# Substitutions in a nanobody designed against ribonuclease VapC

The target was the bacterial ribonuclease VapC.

Target sequence: MEHQRVLIDTSILIDHLRKKQKQKTTFFKLAYNFDCVISAVTKFEFAVGTTPRNREFVEKLLASFPVLPFDALCAQTAVEIYHGLKAKNKLISLPDIFIAATALANDLTLYTLNRKDFERIENLKLGSKW

Starting nanobody, numbered sequentially along the chain: QVQLVESGGGSVQAGGSLRLSCVASGDTSRIFLMGWFRQAPGKEREGVAALLTDNLAAYYADSVKGRFTVSLDNAKNTVYLQMNSLKPEDTALYYCAAKLYHGEGESPDSPGYYWGQGTQVTVSA

The predicted pose of the binder on its target:
């Protein structure tokens, strides 16, 4: 009966910021159907893009979610992801590794518009609908 | 904390209309999303309609598009679901839901959703 908790990444928030028709955004669908949380890394990535024009919107959107800390377990998980991807010569950005580590360390499904980058990560659950 | 109270359910013949209401009380200034879900016997709960409280953008499930309208009266902290052209398959327990901004200092494990107890809608052929 309770909504499933899921981790959403920075791309979901950017989509919501940019689209004029907010009813069509991936964020709206996910927020409606799931208990959405974000990583500390996503909070940073989205907040650095704040301008005077969008400040109120950005602050309110970030306030919509619990923020999961990037703790020692996340860091250890990130090392494992980094080494696995490096061994395959398929490294992705460090922020994306940290986001994936947060999802794995907390046993959460990750929703992102950039599935291609995250599909490379073993054992990471990627959401496919809604 | 937020409390949600639904009303307006009932029985109606196919083709009829009903208007559901959901009054929110408590910490309502933190509500950013309000919406309606429904659950028919033996089925999973599904989303029906929702809106964002700051700009009133609305979302509808495909099964109800064009027949249902969600609206919000901010002054009364009340969300409405106008249901027109009702069909037997719309028979369900209808729940109001609200999602709140995450409060300063709240645990990440705290629920961000609040639910009403539901109001029954029955549509006869």
């Amino acid at each position: 009966m309770e909504h499933q908790r899921v981790l959403i990444d920075t791309s979901i928030l950017i989509d919501h910021l940019r689209k004029k028709q907010k009813q069509k955004t991936t964020f709206f669908k996910l927020a409606y159907n799931f208990d959405c949380v974000i990583s500390a890394v996503t909070k940073f990535e989205f907040a650095v893009g704040t301008t005077p024009r969008n400040r109120e919107f950005v602050e309110k959107l970030l306030a919509s979610f619990p923020v999961l800390p990037f703790d020692a377990l996340c860091a250890q998980t990130a090392v494992e992801i980094y080494h696995g991807l490096k061994a395959k010569n398929k490294l992705i950005s460090l922020p994306d590794i940290f986001i994936a580590a947060t999802a794995l360390a907390n046993d959460l499904t990750l929703y992102t518009l950039n599935r291609k980058d995250f599909e490379r990560i073993e054992n990471l659950k990627l959401g496919s609908k809604w | 904390q937020v409390q949600l109270v639904e009303s307006g359910g009932g029985s109606v013949q196919a083709g009829g209309s009903l208007r559901l209401s959901c009054v929110a009380s408590g910490d309502t200034s933190r509500i950013f999303l309000m919406g309606w879900f429904r659950q028919a016997p033996g089925k999973e709960r599904e989303g029906v309609a929702a809106l964002l409280t700051d700009n009133l953008a609305a979302y509808y499930a495909d099964s109800v598009k064009g027949r249902f309208t969600v609206s919000l009266d901010n002054a009364k902290n009340t969300v409405y679901l106008q249901m027109n052209s009702l069909k037997p398959e719309d028979t369900a327990l209808y729940y109001c839901a609200a999602k709140l901004y995450h409060g300063e200092g709240e645990s990440p494990d705290s629920p961000g959703y609040y639910w009403g107890q539901g109001t029954q809608v029955t549509v006869s052929a």

All structures and binding outcomes here were computed, and none was measured in an experiment.

## 1. A58T + P108Q + Y113L

In the nanobody, A58 of CDR2 grazed target Q23 and F28. In CDR3, the P108 backbone hydrogen-bonded to target R5, while Y113 lay against target H3, F34 and D35 and bonded to the backbone of A31 and F34.

The mutant was predicted to bind worse, so the starting design remained the parent sequence. No reliable pose emerged, and no single substitution could be blamed.

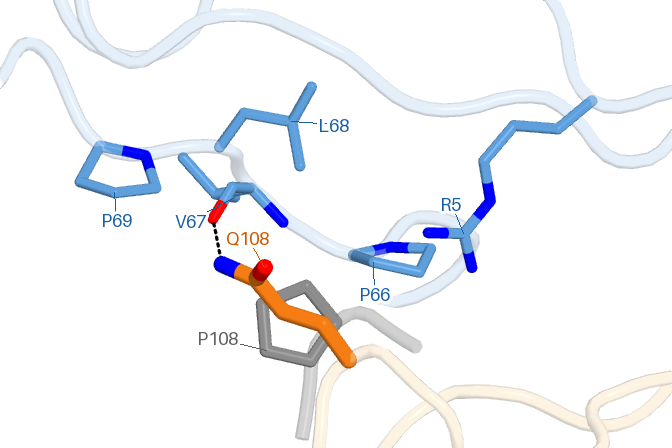
P108Q near target R5 and P66 to P69, with the old side chain gray, the new one orange and target residues blue. The close-ups each come from a single predicted structure, whose polar contacts are dashed; the text goes by what most predictions agree on, which may be fewer bonds.

## 2. P111G

P111, in CDR3, had no consistent contact with the target.

Glycine was predicted to bind far better, and this mutant became the parent sequence. G111 made no lasting contact either, and nanobody Y113 lost its bond to the target A31 backbone. Contacts did not explain the gain, but replacing rigid proline may have let the loop settle more comfortably.

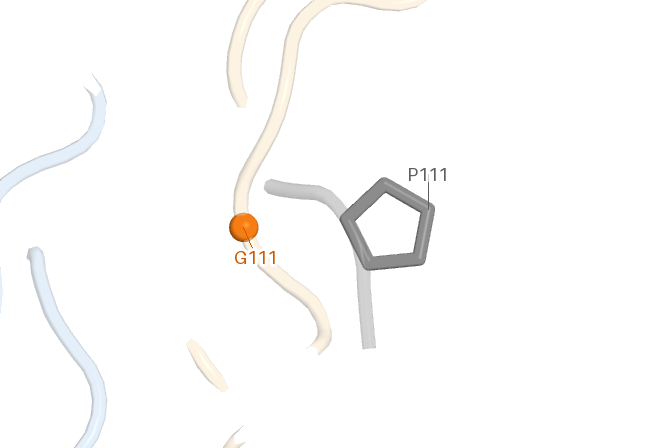
P111G, with no target residue close enough to draw.

## 3. Y113N

In the parent sequence, Y113 rested on target H3 and hydrogen-bonded to the target Y32 backbone.

Predicted binding was far worse, and tyrosine stayed. Asparagine traded both contacts for a hydrogen bond to target D35, which apparently could not replace the packing and reach of the phenol ring.

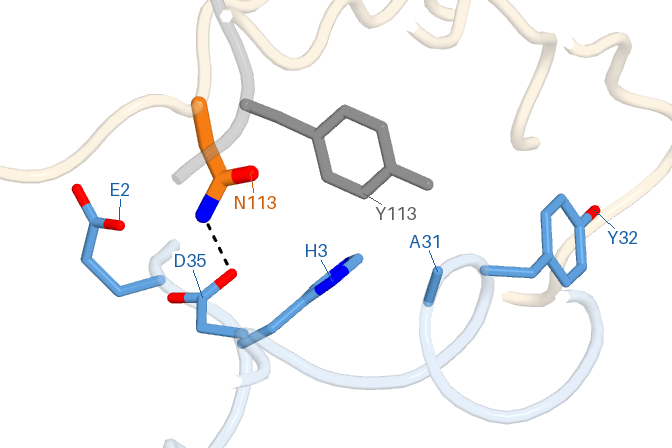
Y113N beside target H3, A31, Y32 and D35.

## 4. L52I + Y59Q + Y101F

In CDR2, L52 and Y59 both leaned on target F28, and Y59 also met target Y32. Y101 of CDR3 lay against target K60 and A63.

This combination was predicted to bind far worse and was dropped. The modelled pose was too uncertain to give contacts or separate the substitutions' effects.

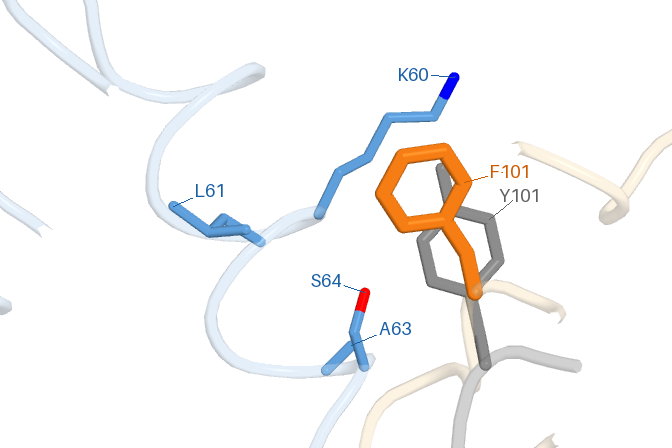
Y101F next to target K60, L61, A63 and S64.

## 5. A58I + D109Y

A58 only brushed target Q23 and F28, whereas D109 of CDR3 formed a salt bridge with target R5.

The pair was predicted to bind better and joined the parent sequence. I58 remained peripheral. Y109 gave up the salt bridge to rest on target L68, which nanobody P108 now also reached. Covering this leucine may have been worth more than an exposed charge pair, although neither substitution was tested alone.

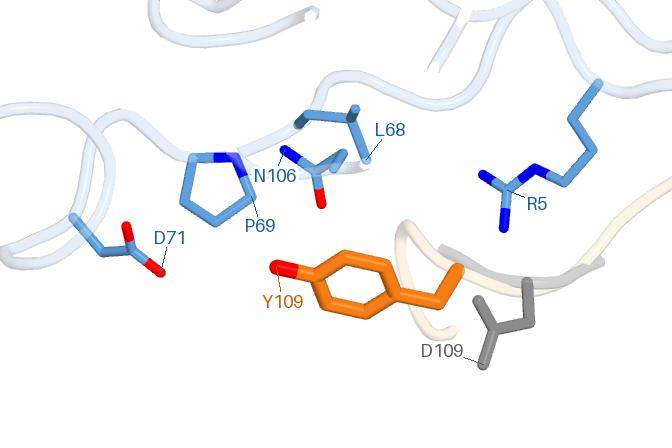
D109Y near target R5, L68 and P69.

## 6. L33D + Y113M

L33 of CDR1 sat against target A31 and Y32. Y113 still met target H3 and the Y32 backbone.

Binding was predicted to be far worse, leaving the parent sequence unchanged. No dependable pose was found. Placing a charge against nonpolar surface and removing the tyrosine's hydrogen bond were both plausible costs.

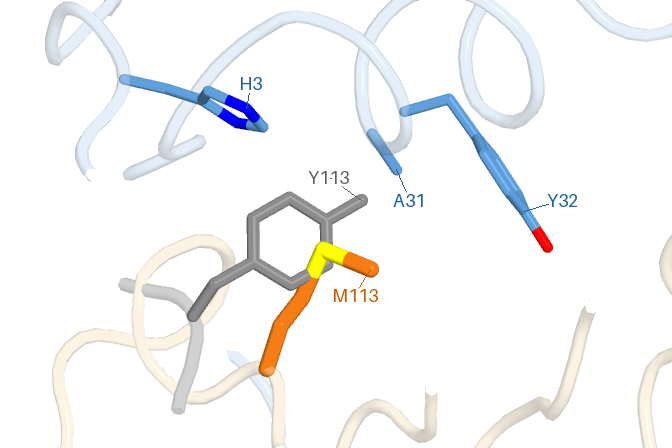
Y113M beside target H3, A31 and Y32.

## 7. L52A

L52 pressed against the ring of target F28.

With alanine, the nanobody was predicted to bind far worse, so leucine was kept. A52 hardly reached that ring, and nanobody L33, A50 and N55 lost contact with target A31, F28 and K22, respectively. Leucine's shape probably supported the packing around it.

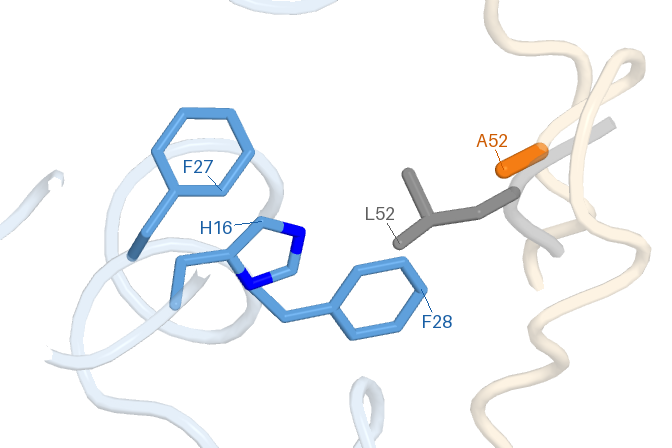
L52A near target H16, F27 and F28.

## 8. I58S + G112T

I58 skimmed target Q23 and F28, and G112 of CDR3 skimmed target D35.

The prediction was for far worse binding, and neither was retained. Both new side chains stayed marginal. Nanobody S110 gained a backbone bond to target R5, but N55 left target K22, and K99 lost its bond to the target A31 backbone and its salt bridge with D35. Threonine may have distorted CDR3, though serine could also have contributed.

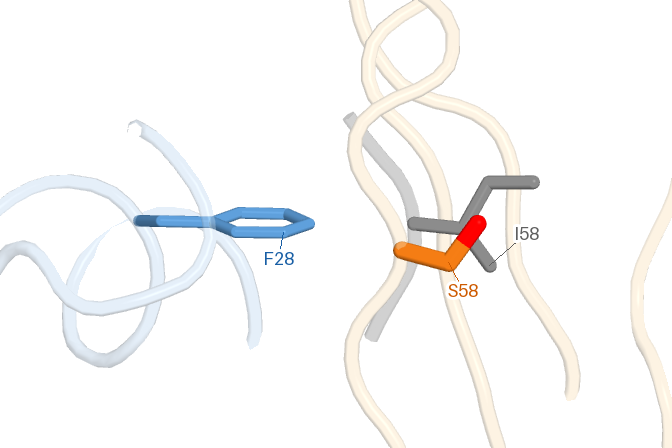
I58S beside target F28.

## 9. A57F

A57 of CDR2 nestled against target K22, Q23 and F28.

The mutant was predicted to bind far worse and was discarded. F57 touched target K22 and Q23 but not F28, and nanobody N55 lost target K22. Framework W115 gained a bond to the target M1 backbone, yet the bulky new ring seemed to have displaced CDR2.

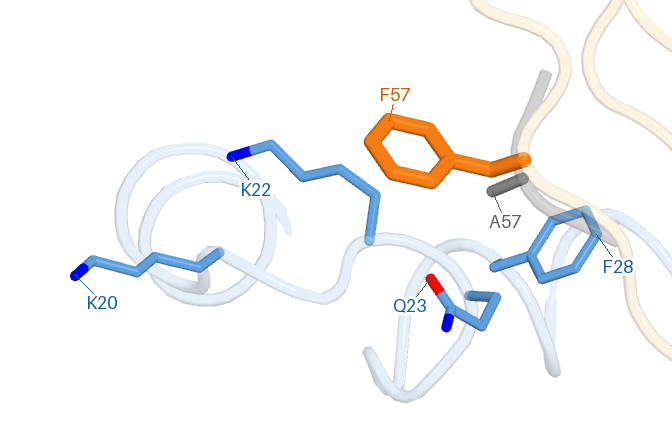
A57F among target K20, K22, Q23 and F28.

## 10. F32W + N55S + H102R

F32 of CDR1 touched target S64, and N55 of CDR2 touched target K22. H102 of CDR3 made a backbone-to-backbone hydrogen bond with target A63 and lay along F65 and P66.

Together they were predicted to bind better, giving a new parent sequence. W32 spanned target F27, A31 and S64, S55 kept target K22, and R102 added target S64 to the histidine's contacts. Broader coverage by the larger side chains probably helped, but this mutant could not apportion the credit.

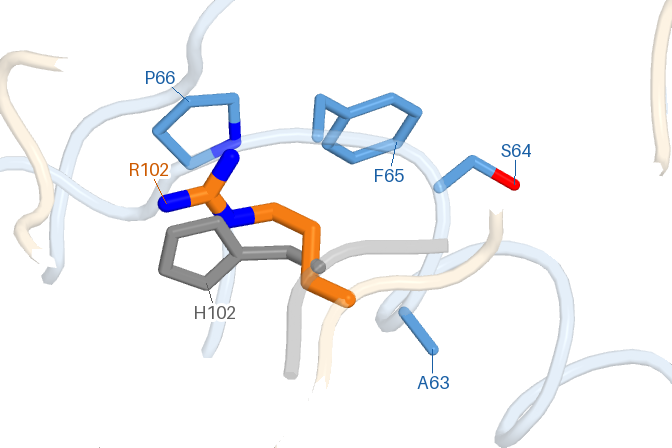
H102R along target A63, S64, F65 and P66.

## 11. Y101F

Y101 lay against target K60 and A63.

Removing its hydroxyl was predicted to make binding worse, so tyrosine remained. F101 kept the same partners, leaving the loss unexplained by contacts. A polar ring tip may simply have suited the lysine's surroundings better.

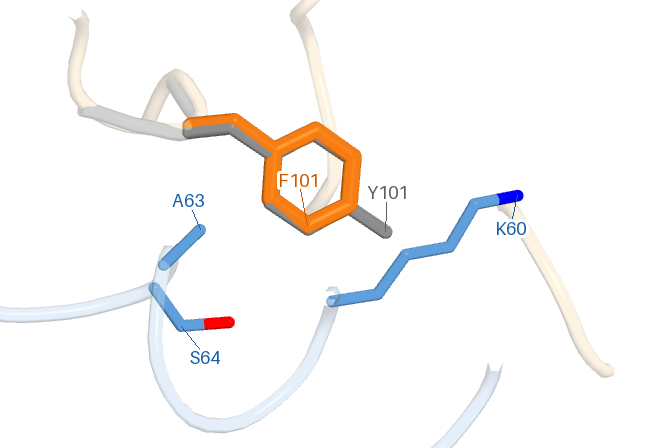
Y101F beside target K60, A63 and S64.

## 12. Y59A + L100F + R102L

Y59 covered target F28 and Y32, and L100 of CDR3 grazed target A63 and S64. R102 bonded to the target A63 backbone and ran along S64 to P66.

This mutant was predicted to bind worse and was set aside. A59 lost target Y32, F100 only brushed target A63, and L102 kept the backbone bond but lost target S64. Nanobody Y109 gained target R5, while P108 left target L68 and P69. Reduced packing at several sites was the likely cost.

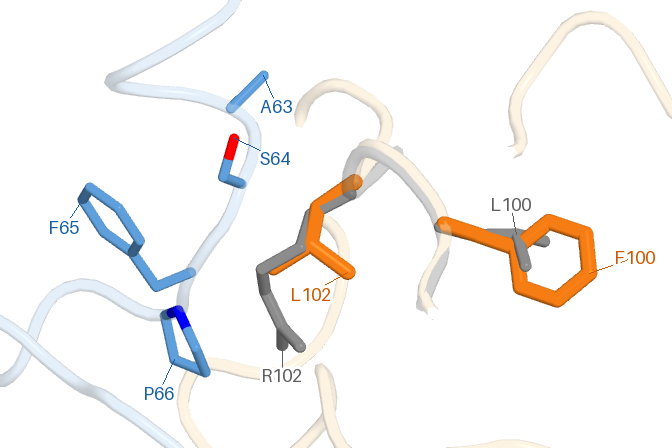
R102L and L100F near target A63 to P66.

## 13. Y59D + Y109V + Y113W

Y59 met target F28 and Y32, Y109 rested on target L68 and P69, and Y113 engaged target H3 and the Y32 backbone.

Far worse binding was predicted, and the parent sequence stood. D59 exchanged target Y32 for a salt bridge with K29, and W113 bonded to target H3 while touching Y32. V109 made no stable contact, and nanobody P108 lost target R5, L68 and P69. The new polar bonds apparently did not offset the lost packing.

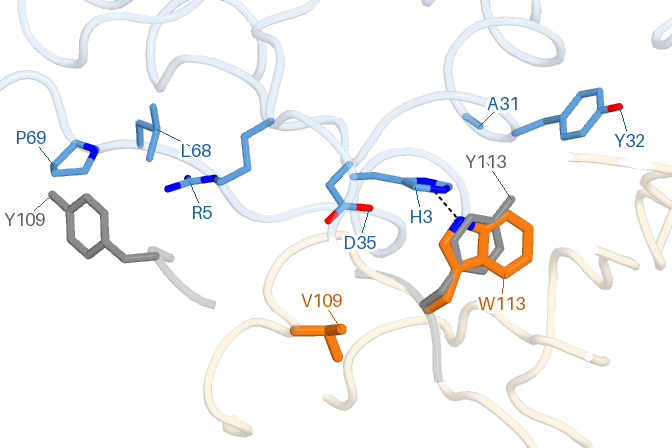
Y113W and Y109V near target H3, R5, Y32, L68 and P69.

## 14. L52Y + Y101N

L52 sat on target F28, and Y101 on target K60 and A63.

The double mutant was predicted to bind far worse and went no further. It had no trustworthy pose. Crowding at position 52 or losing the ring at 101 could have been responsible.

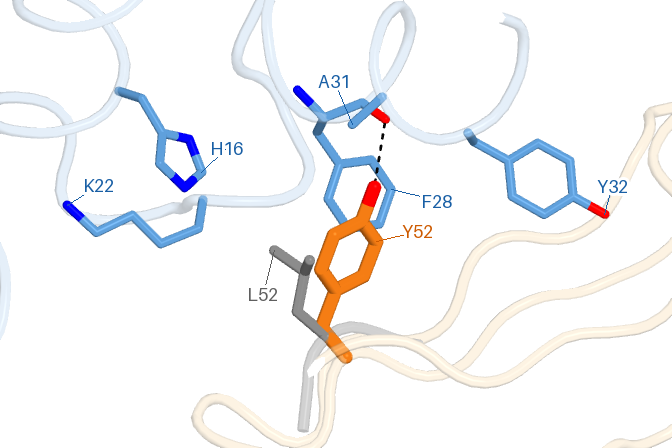
L52Y among target H16, K22, F28, A31 and Y32.

## 15. G112H

G112 made only glancing contact with target D35.

Histidine was predicted to bind far worse, so glycine stayed. H112 found no steady partner, and backbone bonding shifted, with nanobody G47 replacing W36 at target Y32. Nanobody R102 and P108 gained bonds to the target backbone, but R102 no longer lay against target F65 and P66. As with threonine earlier, a side chain here may have reshaped the loop.

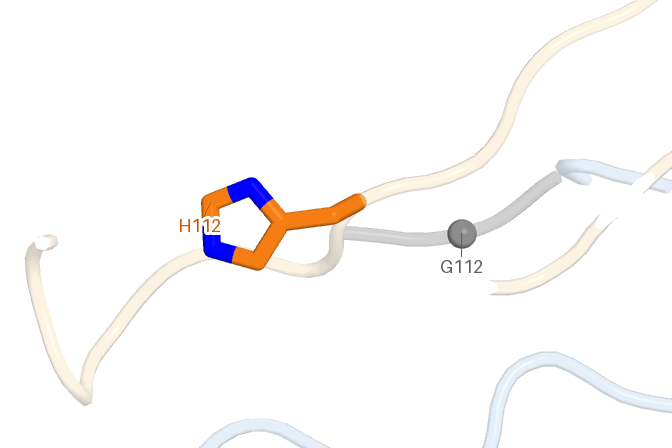
G112H, with the old binder laid onto the new pose and no target residue close enough to draw.

## 16. G111P

G111 had no persistent target contact.

Restoring proline was predicted to make binding far worse, and glycine was retained. P111 also stayed clear of the target, but nanobody P108 lost target L68 and P69. This supported the inference that position 111 acted through loop shape.

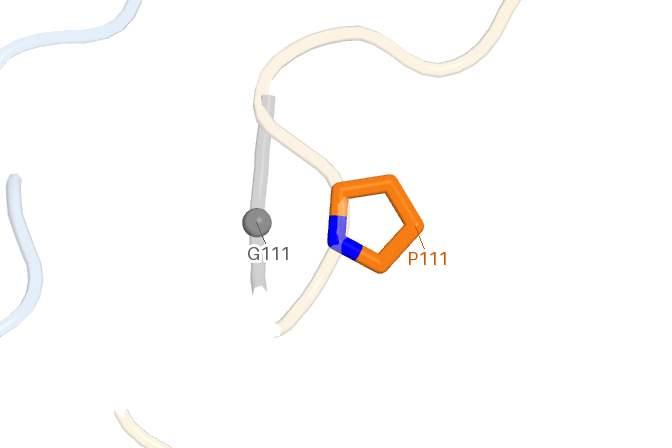
G111P, with no target residue near enough to show.

## 17. W32Y

Nanobody W32 spanned target F27, A31 and S64.

The mutant was predicted to bind far worse and was not adopted. Like the original phenylalanine, tyrosine reached only target S64, and nanobody P108 lost target R5 and P69. Tryptophan's larger ring system was probably needed to bridge this surface.

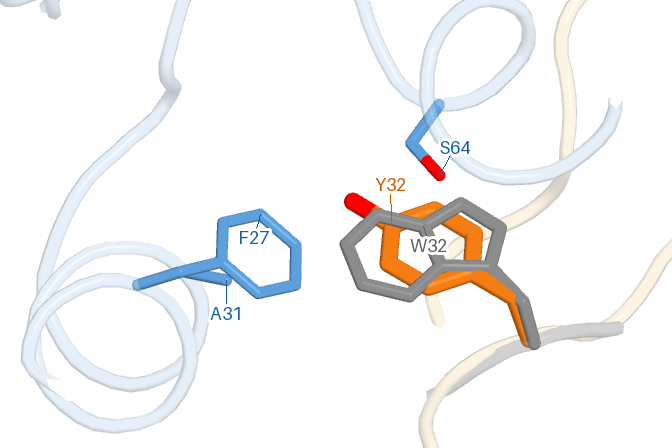
W32Y beside target F27, A31 and S64.

## What the predictions favored

The best design was mutant 10, carrying F32W + N55S + A58I + H102R + D109Y + P111G. It had a confidently modelled interface and was predicted to bind far better than the start.

Final sequence: QVQLVESGGGSVQAGGSLRLSCVASGDTSRIWLMGWFRQAPGKEREGVAALLTDSLAIYYADSVKGRFTVSLDNAKNTVYLQMNSLKPEDTALYYCAAKLYRGEGESPYSGGYYWGQGTQVTVSA

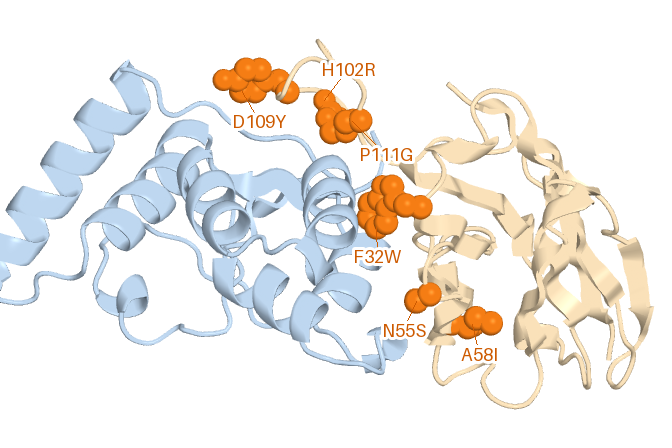
The final complex, with the target pale blue, the nanobody pale orange and side chains that differ from the start as orange spheres.

The predictions favored close nonpolar packing on the target helix bearing F27, F28, A31 and Y32, supplied by nanobody W32, L33, A50, L52 and Y59, with a small residue at 57. Framework backbone bonds also held target Y32. In CDR3, they favored tyrosine at 101 against target K60 and A63, and at 113 against target H3 and the Y32 backbone. Nanobody K99 paired with target D35. With less certain individual credit, R102 lay along target A63 to P66, and P108 and Y109 covered target L68 and P69.

Glycine was preferred at nanobody positions 111 and 112, despite little or no target contact. The changes to avoid were proline at 111, a side chain at 112, bulk at 57, smaller residues at 32, 52 or 113, and loss of the hydroxyl at 101.